# Mutating a nanobody against a FAS1-like dehydratase domain

The target is a FAS1-like dehydratase domain-containing protein from Propionibacteriales: MPITAEHVGRRYPDTPEYVVSRAKIAEFAAALGDDNPAYAGDHPIAPPTFAAVIAAQAWGALFSDAELGLALNRIIHGEQNFTFHRPLTDGDAVISRLTIEKVRNRGQMDWITVLVDLTVDGQTVCESRSTLMHTREASHD

The starting nanobody is: QVQLQESGGGLVQAGGSLRLSCAASGSELLFYLVGWYRQAPGKQREFVAISFFSDFNIAGSVKGRFTISRDNAKNTVYLQMNSLEPEDTAVYYCNVLTLEDSYWGQGTQVTVSA

Computed backbone of the complex, before any changes:
Amino acid sequence: MPITAEHVGRRYPDTPEYVVSRAKIAEFAAALGDDNPAYAGDHPIAPPTFAAVIAAQAWGALFSDAELGLALNRIIHGEQNFTFHRPLTDGDAVISRLTIEKVRNRGQMDWITVLVDLTVDGQTVCESRSTLMHTREASHD
Amino acid sequence: QVQLQESGGGLVQAGGSLRLSCAASGSELLFYLVGWYRQAPGKQREFVAISFFSDFNIAGSVKGRFTISRDNAKNTVYLQMNSLEPEDTAVYYCNVLTLEDSYWGQGTQVTVSA
């Protein structure tokens, strides 16, 4: 069965805890070509895009859900939005959870909004919303 | 464990174009930060371009000439290089950055003749 509006609100298990480190923050900043001093020093904050990589841990459950019929090779990532209550910092132990927030089916296309809630000590730090476009397998059914 | 294979390098005249490919095995690239870096003889490795999800960043020195894209079906990231100049001559490396580690390809030589 393809993904439909009936799957809206489906929530997947928490990810394993990921601890943000200054070494990894520096690695990400260098990879982005961004030398902003906020990413270095005694208490560095992570570049905002670091949240996307942490949130990616939560997406595996979505693509492993056999009821959805999603295929990674037919996914296009559209819009990406982050809402931060504060920046991620060195030492944050992040637990993430994915929820299917919205589904729209149109022809051979599925338009899916995925919310990943990034929490530290049970408090939301960042909400990552991703729009996915999935093309169904071409068939004559 | 991610393994990366660059291809598409070669010799080209100034003003020409090349398309580099970075094919991955062992993991899906869609969710990872994938970048291109280059190193000219006697120089430090420098950032060229990076892609994650639908976002990207291109180094100022090549902005407007180079673009980065992905093909999820082939688990491959591309670097399209247009209007090539002799100073673009370098070994080009693909990099994948994960939460746990950083993976580099072996590099592909790009040579731009005057």

The site is largely helical and nonpolar. The binder's CDR1 lies against target W59, F63 and L72, while CDR2 reaches the strand bearing H77 and, with the framework, covers A31 and L32. CDR3 meets target Y18, K24, V53 and I54. Numbering is sequential along each chain and follows no antibody scheme. All structures and effects on binding here are computed, reflecting a prediction model's judgment of the interface, and none is measured.

Mutations are always in the binder, and each variant is compared with the incumbent, the best design so far.

1. What does L30F do, given that the leucine only grazes target L72 and I75? The modelled interface improves, and this variant becomes the incumbent. F30 rests against both residues and reaches target W59, so the larger ring probably fills nonpolar space that leucine leaves open.

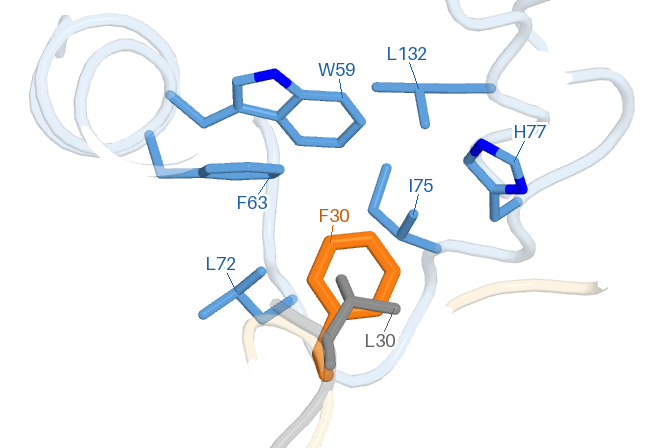
L30F is shown with the old side chain in gray, the new one in orange, and target residues including W59, L72 and I75 in blue. The close-ups each come from a single predicted structure, whose polar contacts are dashed; the text counts only contacts that most of the models share.

2. F31 touches target W59, F63 and L72; N57 hydrogen-bonds to the L32 backbone; L99 sits among Y18, F50, V53, I54 and Q57. How do F31Y, N57K and L99I fare together? Predicted affinity increases, and all three are kept. Y31 trades target L72 for A56, K57 loses the hydrogen bond, and I99 gives up F50 and a backbone bond to Y18. Binder F30 and F53 gain target L132 and Q80, respectively, but these mixed changes do not clearly explain the result.

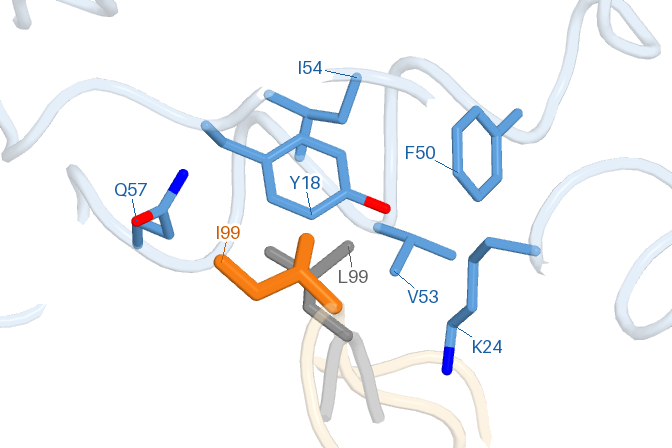
L99I is shown among target Y18, F50, V53, I54 and Q57.

3. What follows from Y32N, F53L and E100Y, where Y32 leans on target A56, F53 meets W59, H77 and Q80, and E100 hardly reaches K24? The variant is superior by the score and takes over. N32 and the backbone of binder Y31 hydrogen-bond to target Q57, L53 retains W59 and H77, and Y100 settles against Y18. Both the polar pairing and the new aromatic contact may contribute.

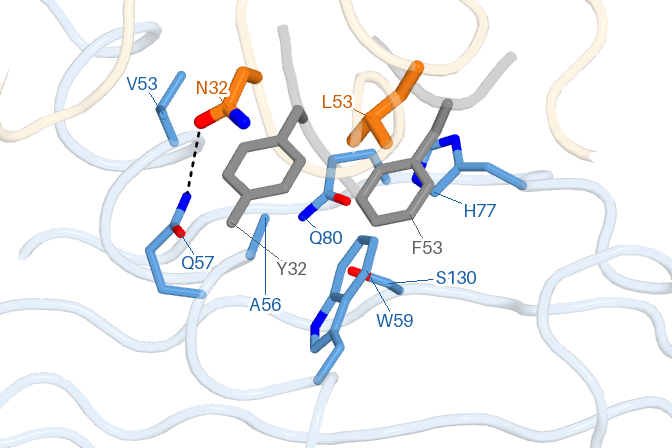
F53L and Y32N appear beside target A56, Q57, W59, H77 and Q80.

4. Suppose Y31R, L33R and Y100D are made, with Y31 on target Q57 and W59, L33 on F28 and L32, and Y100 on Y18. What happens? The modelled interface deteriorates sharply, and the incumbent stays. The binder cannot be placed reliably, so there are no new contacts to read. Putting charges against largely nonpolar surfaces is a plausible cause, since charged groups are costly to strip of water.

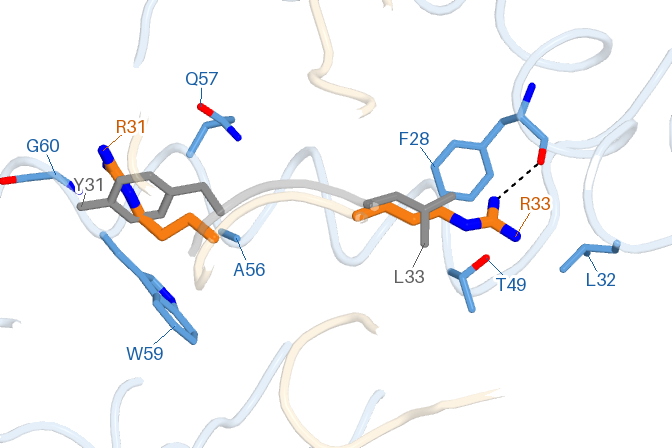
Y31R and L33R are drawn with target F28, L32, Q57 and W59.

5. And if Y31R comes with F52Y and I99N? Besides Y31's contacts, these involve those of F52, on target A52, V53 and A56, and of I99, which in the incumbent again touches F50 and bonds to Y18 through its backbone. Predicted affinity decreases steeply, and nothing is carried forward. Again no trustworthy arrangement emerges. Each mutation adds polarity at a hydrophobic contact, so any of them could be responsible.

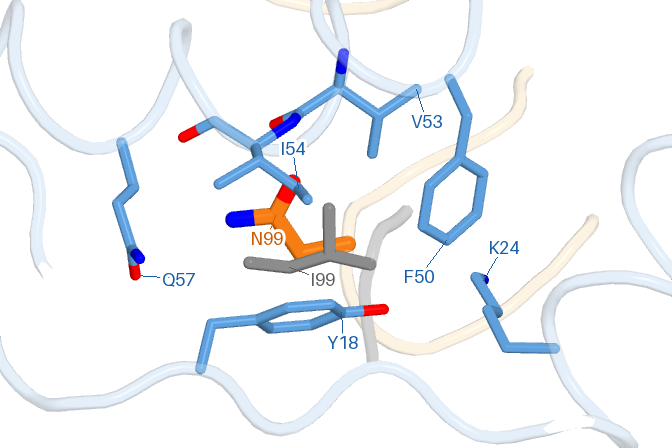
I99N is seen with target Y18, F50, V53 and I54.

6. E28 lies on target L72, I50 on L32, and L97 on E27 and F28. What comes of E28M, I50W and L97N? They are predicted to strengthen binding, giving a new incumbent. M28 stays on target L72, W50 adds a hydrogen bond to the L32 backbone as binder K57 loses one there, and N97 bonds to target K24 while still touching F28. The indole and amide offer hydrogen bonds that aliphatic side chains cannot, which may account for the gain.

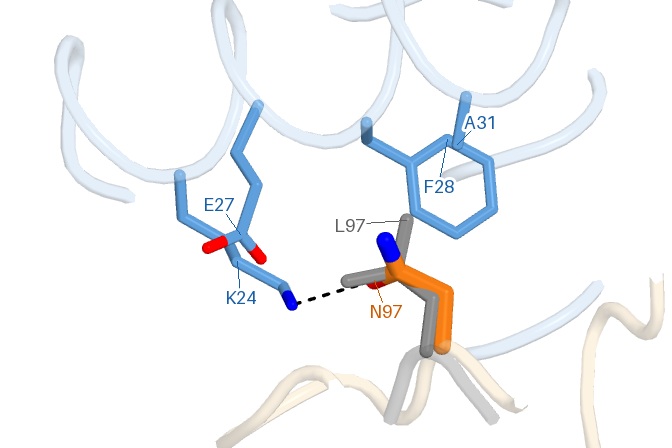
L97N is shown near target K24, E27, F28 and A31.

7. What if W50I and N97L replace those partners of target L32 and K24, while D101G removes a side chain that just brushes K24 and E27? This variant is far inferior by the score and is dropped. I50 and L97 resume their earlier nonpolar contacts without the hydrogen bonds. That loss may matter, though glycine could also loosen CDR3.

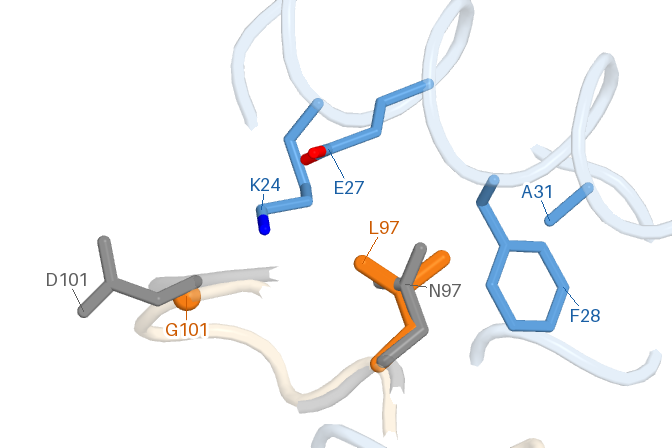
N97L and D101G appear with target K24, E27 and F28.

8. How do W50I and N97L behave alongside Y31F instead, where the tyrosine now touches target F63 and L72 and bonds to Q57 through its backbone? Predicted affinity decreases greatly, leaving the incumbent in place. F31 keeps those contacts and adds target W59, but the bonds from binder positions 50 and 97 vanish and packing around target A31 thins. Suspicion falls on the pair shared with the previous variant.

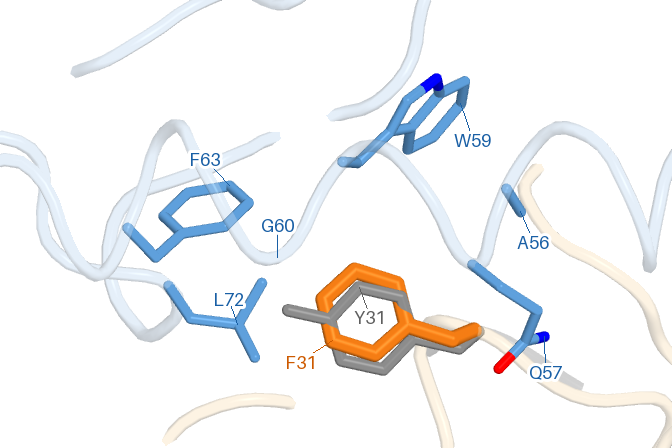
Y31F is drawn beside target Q57, W59, F63 and L72.

9. L33 covers target F28, A31 and L32, the T98 backbone bonds to K24, and I99 occupies the patch around Y18 and F50. Where do L33F, T98W and I99L lead? The modelled interface deteriorates markedly, so they are discarded. F33 exchanges target A31 for V53, W98 adds no contact, and L99 loses F50 and the Y18 bond. Binder Y31 also loses its bond to target Q57, suggesting that altered bulk and branching shift the loops.

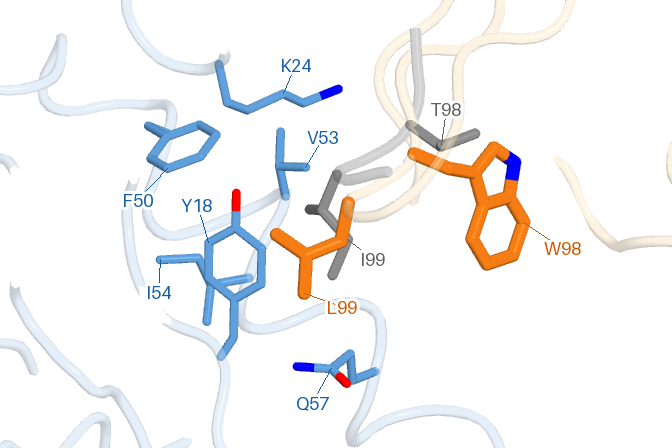
I99L and T98W are shown with target Y18, K24, F50 and V53.

10. What is the effect of M28D, W50I and Y100L, at residues resting on target L72, L32 and Y18, respectively? They are predicted to weaken binding substantially, and the incumbent holds. D28 and I50 touch the same partners, but the bond to target L32 is gone and L100 finds no lasting contact. Leucine may be a poor substitute for a ring against target Y18, though its share is not isolated.

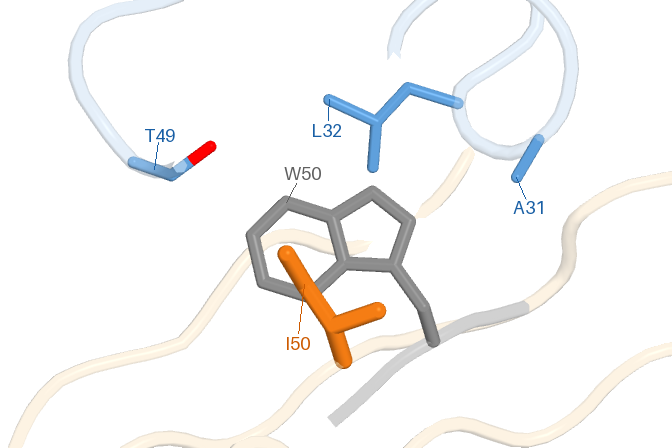
W50I is seen beside target A31, L32 and T49.

11. Within CDR3, N97 bonds to target K24, while I99 and Y100 both meet Y18. How does the design respond to N97E, I99F and Y100E? It is far inferior by the score and is set aside. No dependable binding geometry is found. Phenylalanine may crowd the space that isoleucine fits, and the glutamates may suit their aromatic neighbors poorly despite the nearby lysine.

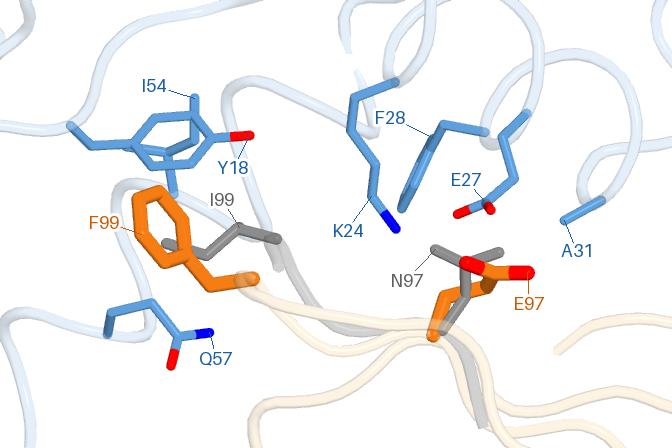
I99F and N97E are laid onto the incumbent's pose, near target Y18, K24, E27 and F28.

12. What about M28D, Y31F and W50I, where M28 and Y31 share target L72 and W50 bonds to L32? Predicted affinity decreases, and the variant is not kept. D28 still touches target L72, and F31 preserves the tyrosine's contacts while adding A56. The missing tryptophan hydrogen bond is the most visible candidate for the decline.

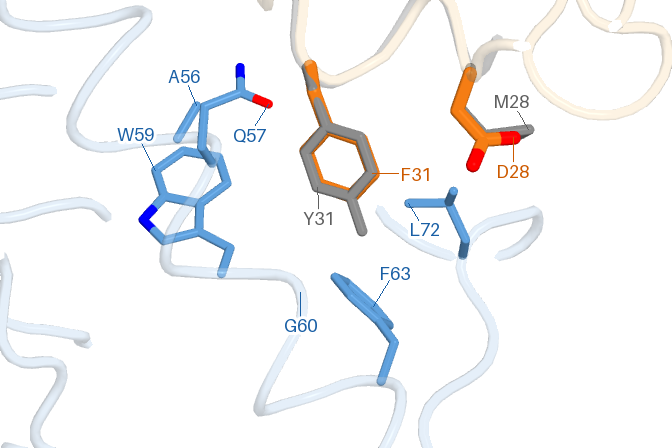
Y31F and M28D appear with target A56, Q57, F63 and L72.

13. F30 spans target W59, L72 and I75, N32 now only skims V53 and Q57, and L33 covers F28, A31 and L32. What do F30I, N32S and L33F bring? The modelled interface deteriorates, and the incumbent remains. I30 swaps target W59 for H77, S32 has no stable partner, and F33 adds T49 and V53. The extra packing apparently fails to offset the losses, which include binder Y31's bond to target Q57.

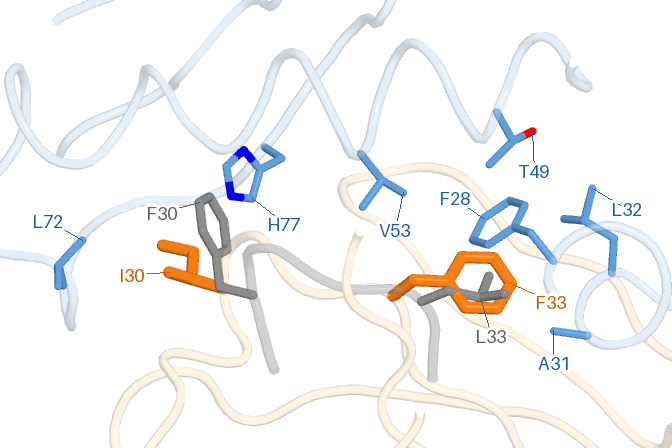
L33F and F30I are drawn among target F28, L32, V53, L72 and H77.

14. How do F30D, Y31W and N32Q play out in the stretch facing target Q57, W59, F63, L72 and I75? They are predicted to weaken binding greatly and go no further. W31 makes broad contact but lacks the bond to target Q57, while D30 scarcely meets L72 and Q32 scarcely meets Q57. A short, charged aspartate probably cannot cover the hydrophobic surface that phenylalanine does.

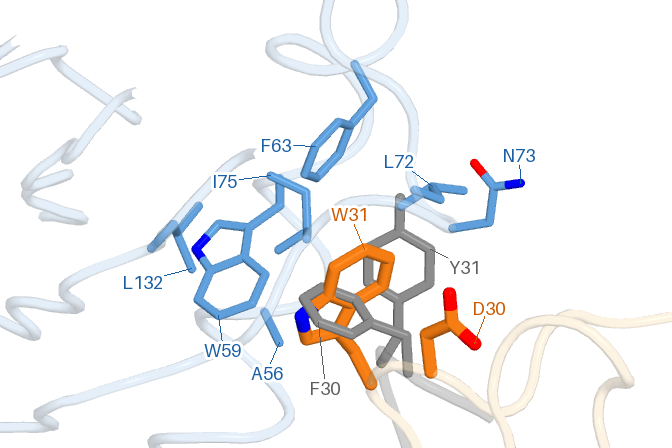
Y31W and F30D are shown with target W59, F63, L72 and I75.

15. If M28L changes the residue on target L72, and Y31F and W50I those on F63 and L32, what results? The variant is far inferior by the score, so the incumbent stands. L28 keeps target L72, F31 leaves it and loses the Q57 bond, and I50 lacks the L32 bond. Only position 28 differs from variant 12, whose decline is smaller, so hydrophobicity alone seems not to be what that position needs.

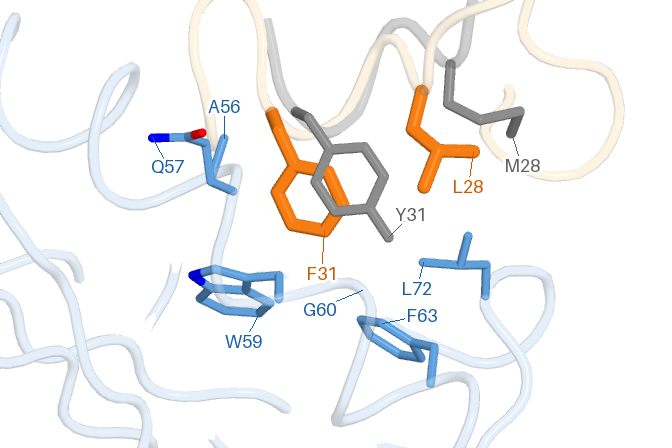
Y31F and M28L appear beside target Q57, W59, F63 and L72.

16. F30 reaches target W59 and L72, N97 bonds to K24, and I99 nestles against Y18, F50, V53 and I54. What happens with F30L, N97Y and I99D? Predicted affinity decreases sharply, and the mutations are rejected. L30 loses target W59 and L72, Y97 gains packing but forfeits the K24 bond, and D99 merely brushes Q57. Abandoning the hydrophobic patch under CDR3 is likely a major cost.

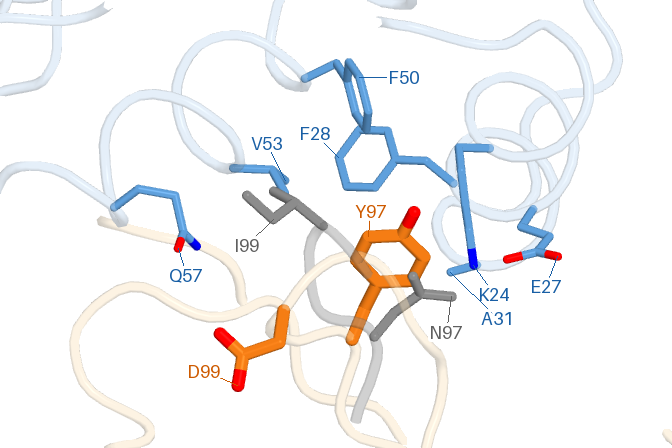
N97Y and I99D are seen with target K24, F28, F50, V53 and Q57.

The best design is variant 6, with a confidently modelled interface far superior to the start by the score. It carries E28M, L30F, F31Y, Y32N, I50W, F53L, N57K, L97N, L99I and E100Y.

Its sequence is: QVQLQESGGGLVQAGGSLRLSCAASGSMLFYNLVGWYRQAPGKQREFVAWSFLSDFKIAGSVKGRFTISRDNAKNTVYLQMNSLEPEDTAVYYCNVNTIYDSYWGQGTQVTVSA

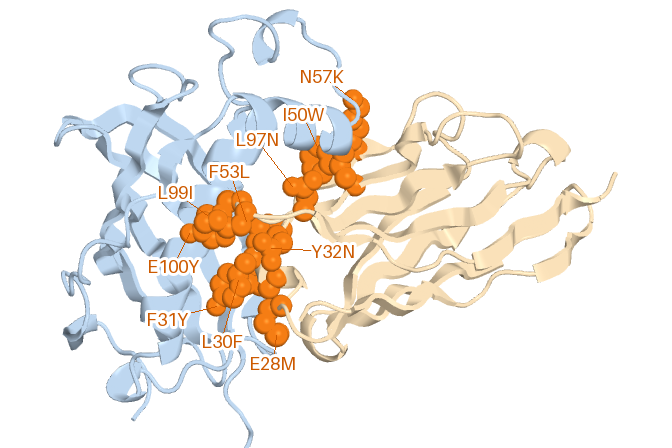
The whole final complex shows the target in pale blue and the binder in pale orange, with side chains that differ from the start as orange spheres.

What, then, does this target want? The predictions favor well-fitted hydrophobic side chains bordered by hydrogen bonds. Phenylalanine at binder position 30, against target W59, L72 and I75, is the only gain demonstrated alone. Grouped mutations support isoleucine at 99 among target Y18, F50, V53 and I54, tyrosine at 100 against Y18, tyrosine at 31 beside F63, and leucine at 33 over F28 and L32.

For polar contacts, they favor tryptophan at 50 bonding to the target L32 backbone and asparagine at 97 bonding to K24. Every variant that returns position 50 to isoleucine is inferior, although that mutation never comes alone. Binder F52 and L53 add nonpolar packing, and the unmutated Y37, F47 and S54 complete the interface.

The predictions argue against charges at binder positions 30, 31, 33 and 99, and against gaining contact at the expense of hydrogen bonds. Bulk is no reliable guide either: variants with tryptophan at 31, phenylalanine at 33 or 99, or tyrosine at 97 are all predicted to bind more weakly.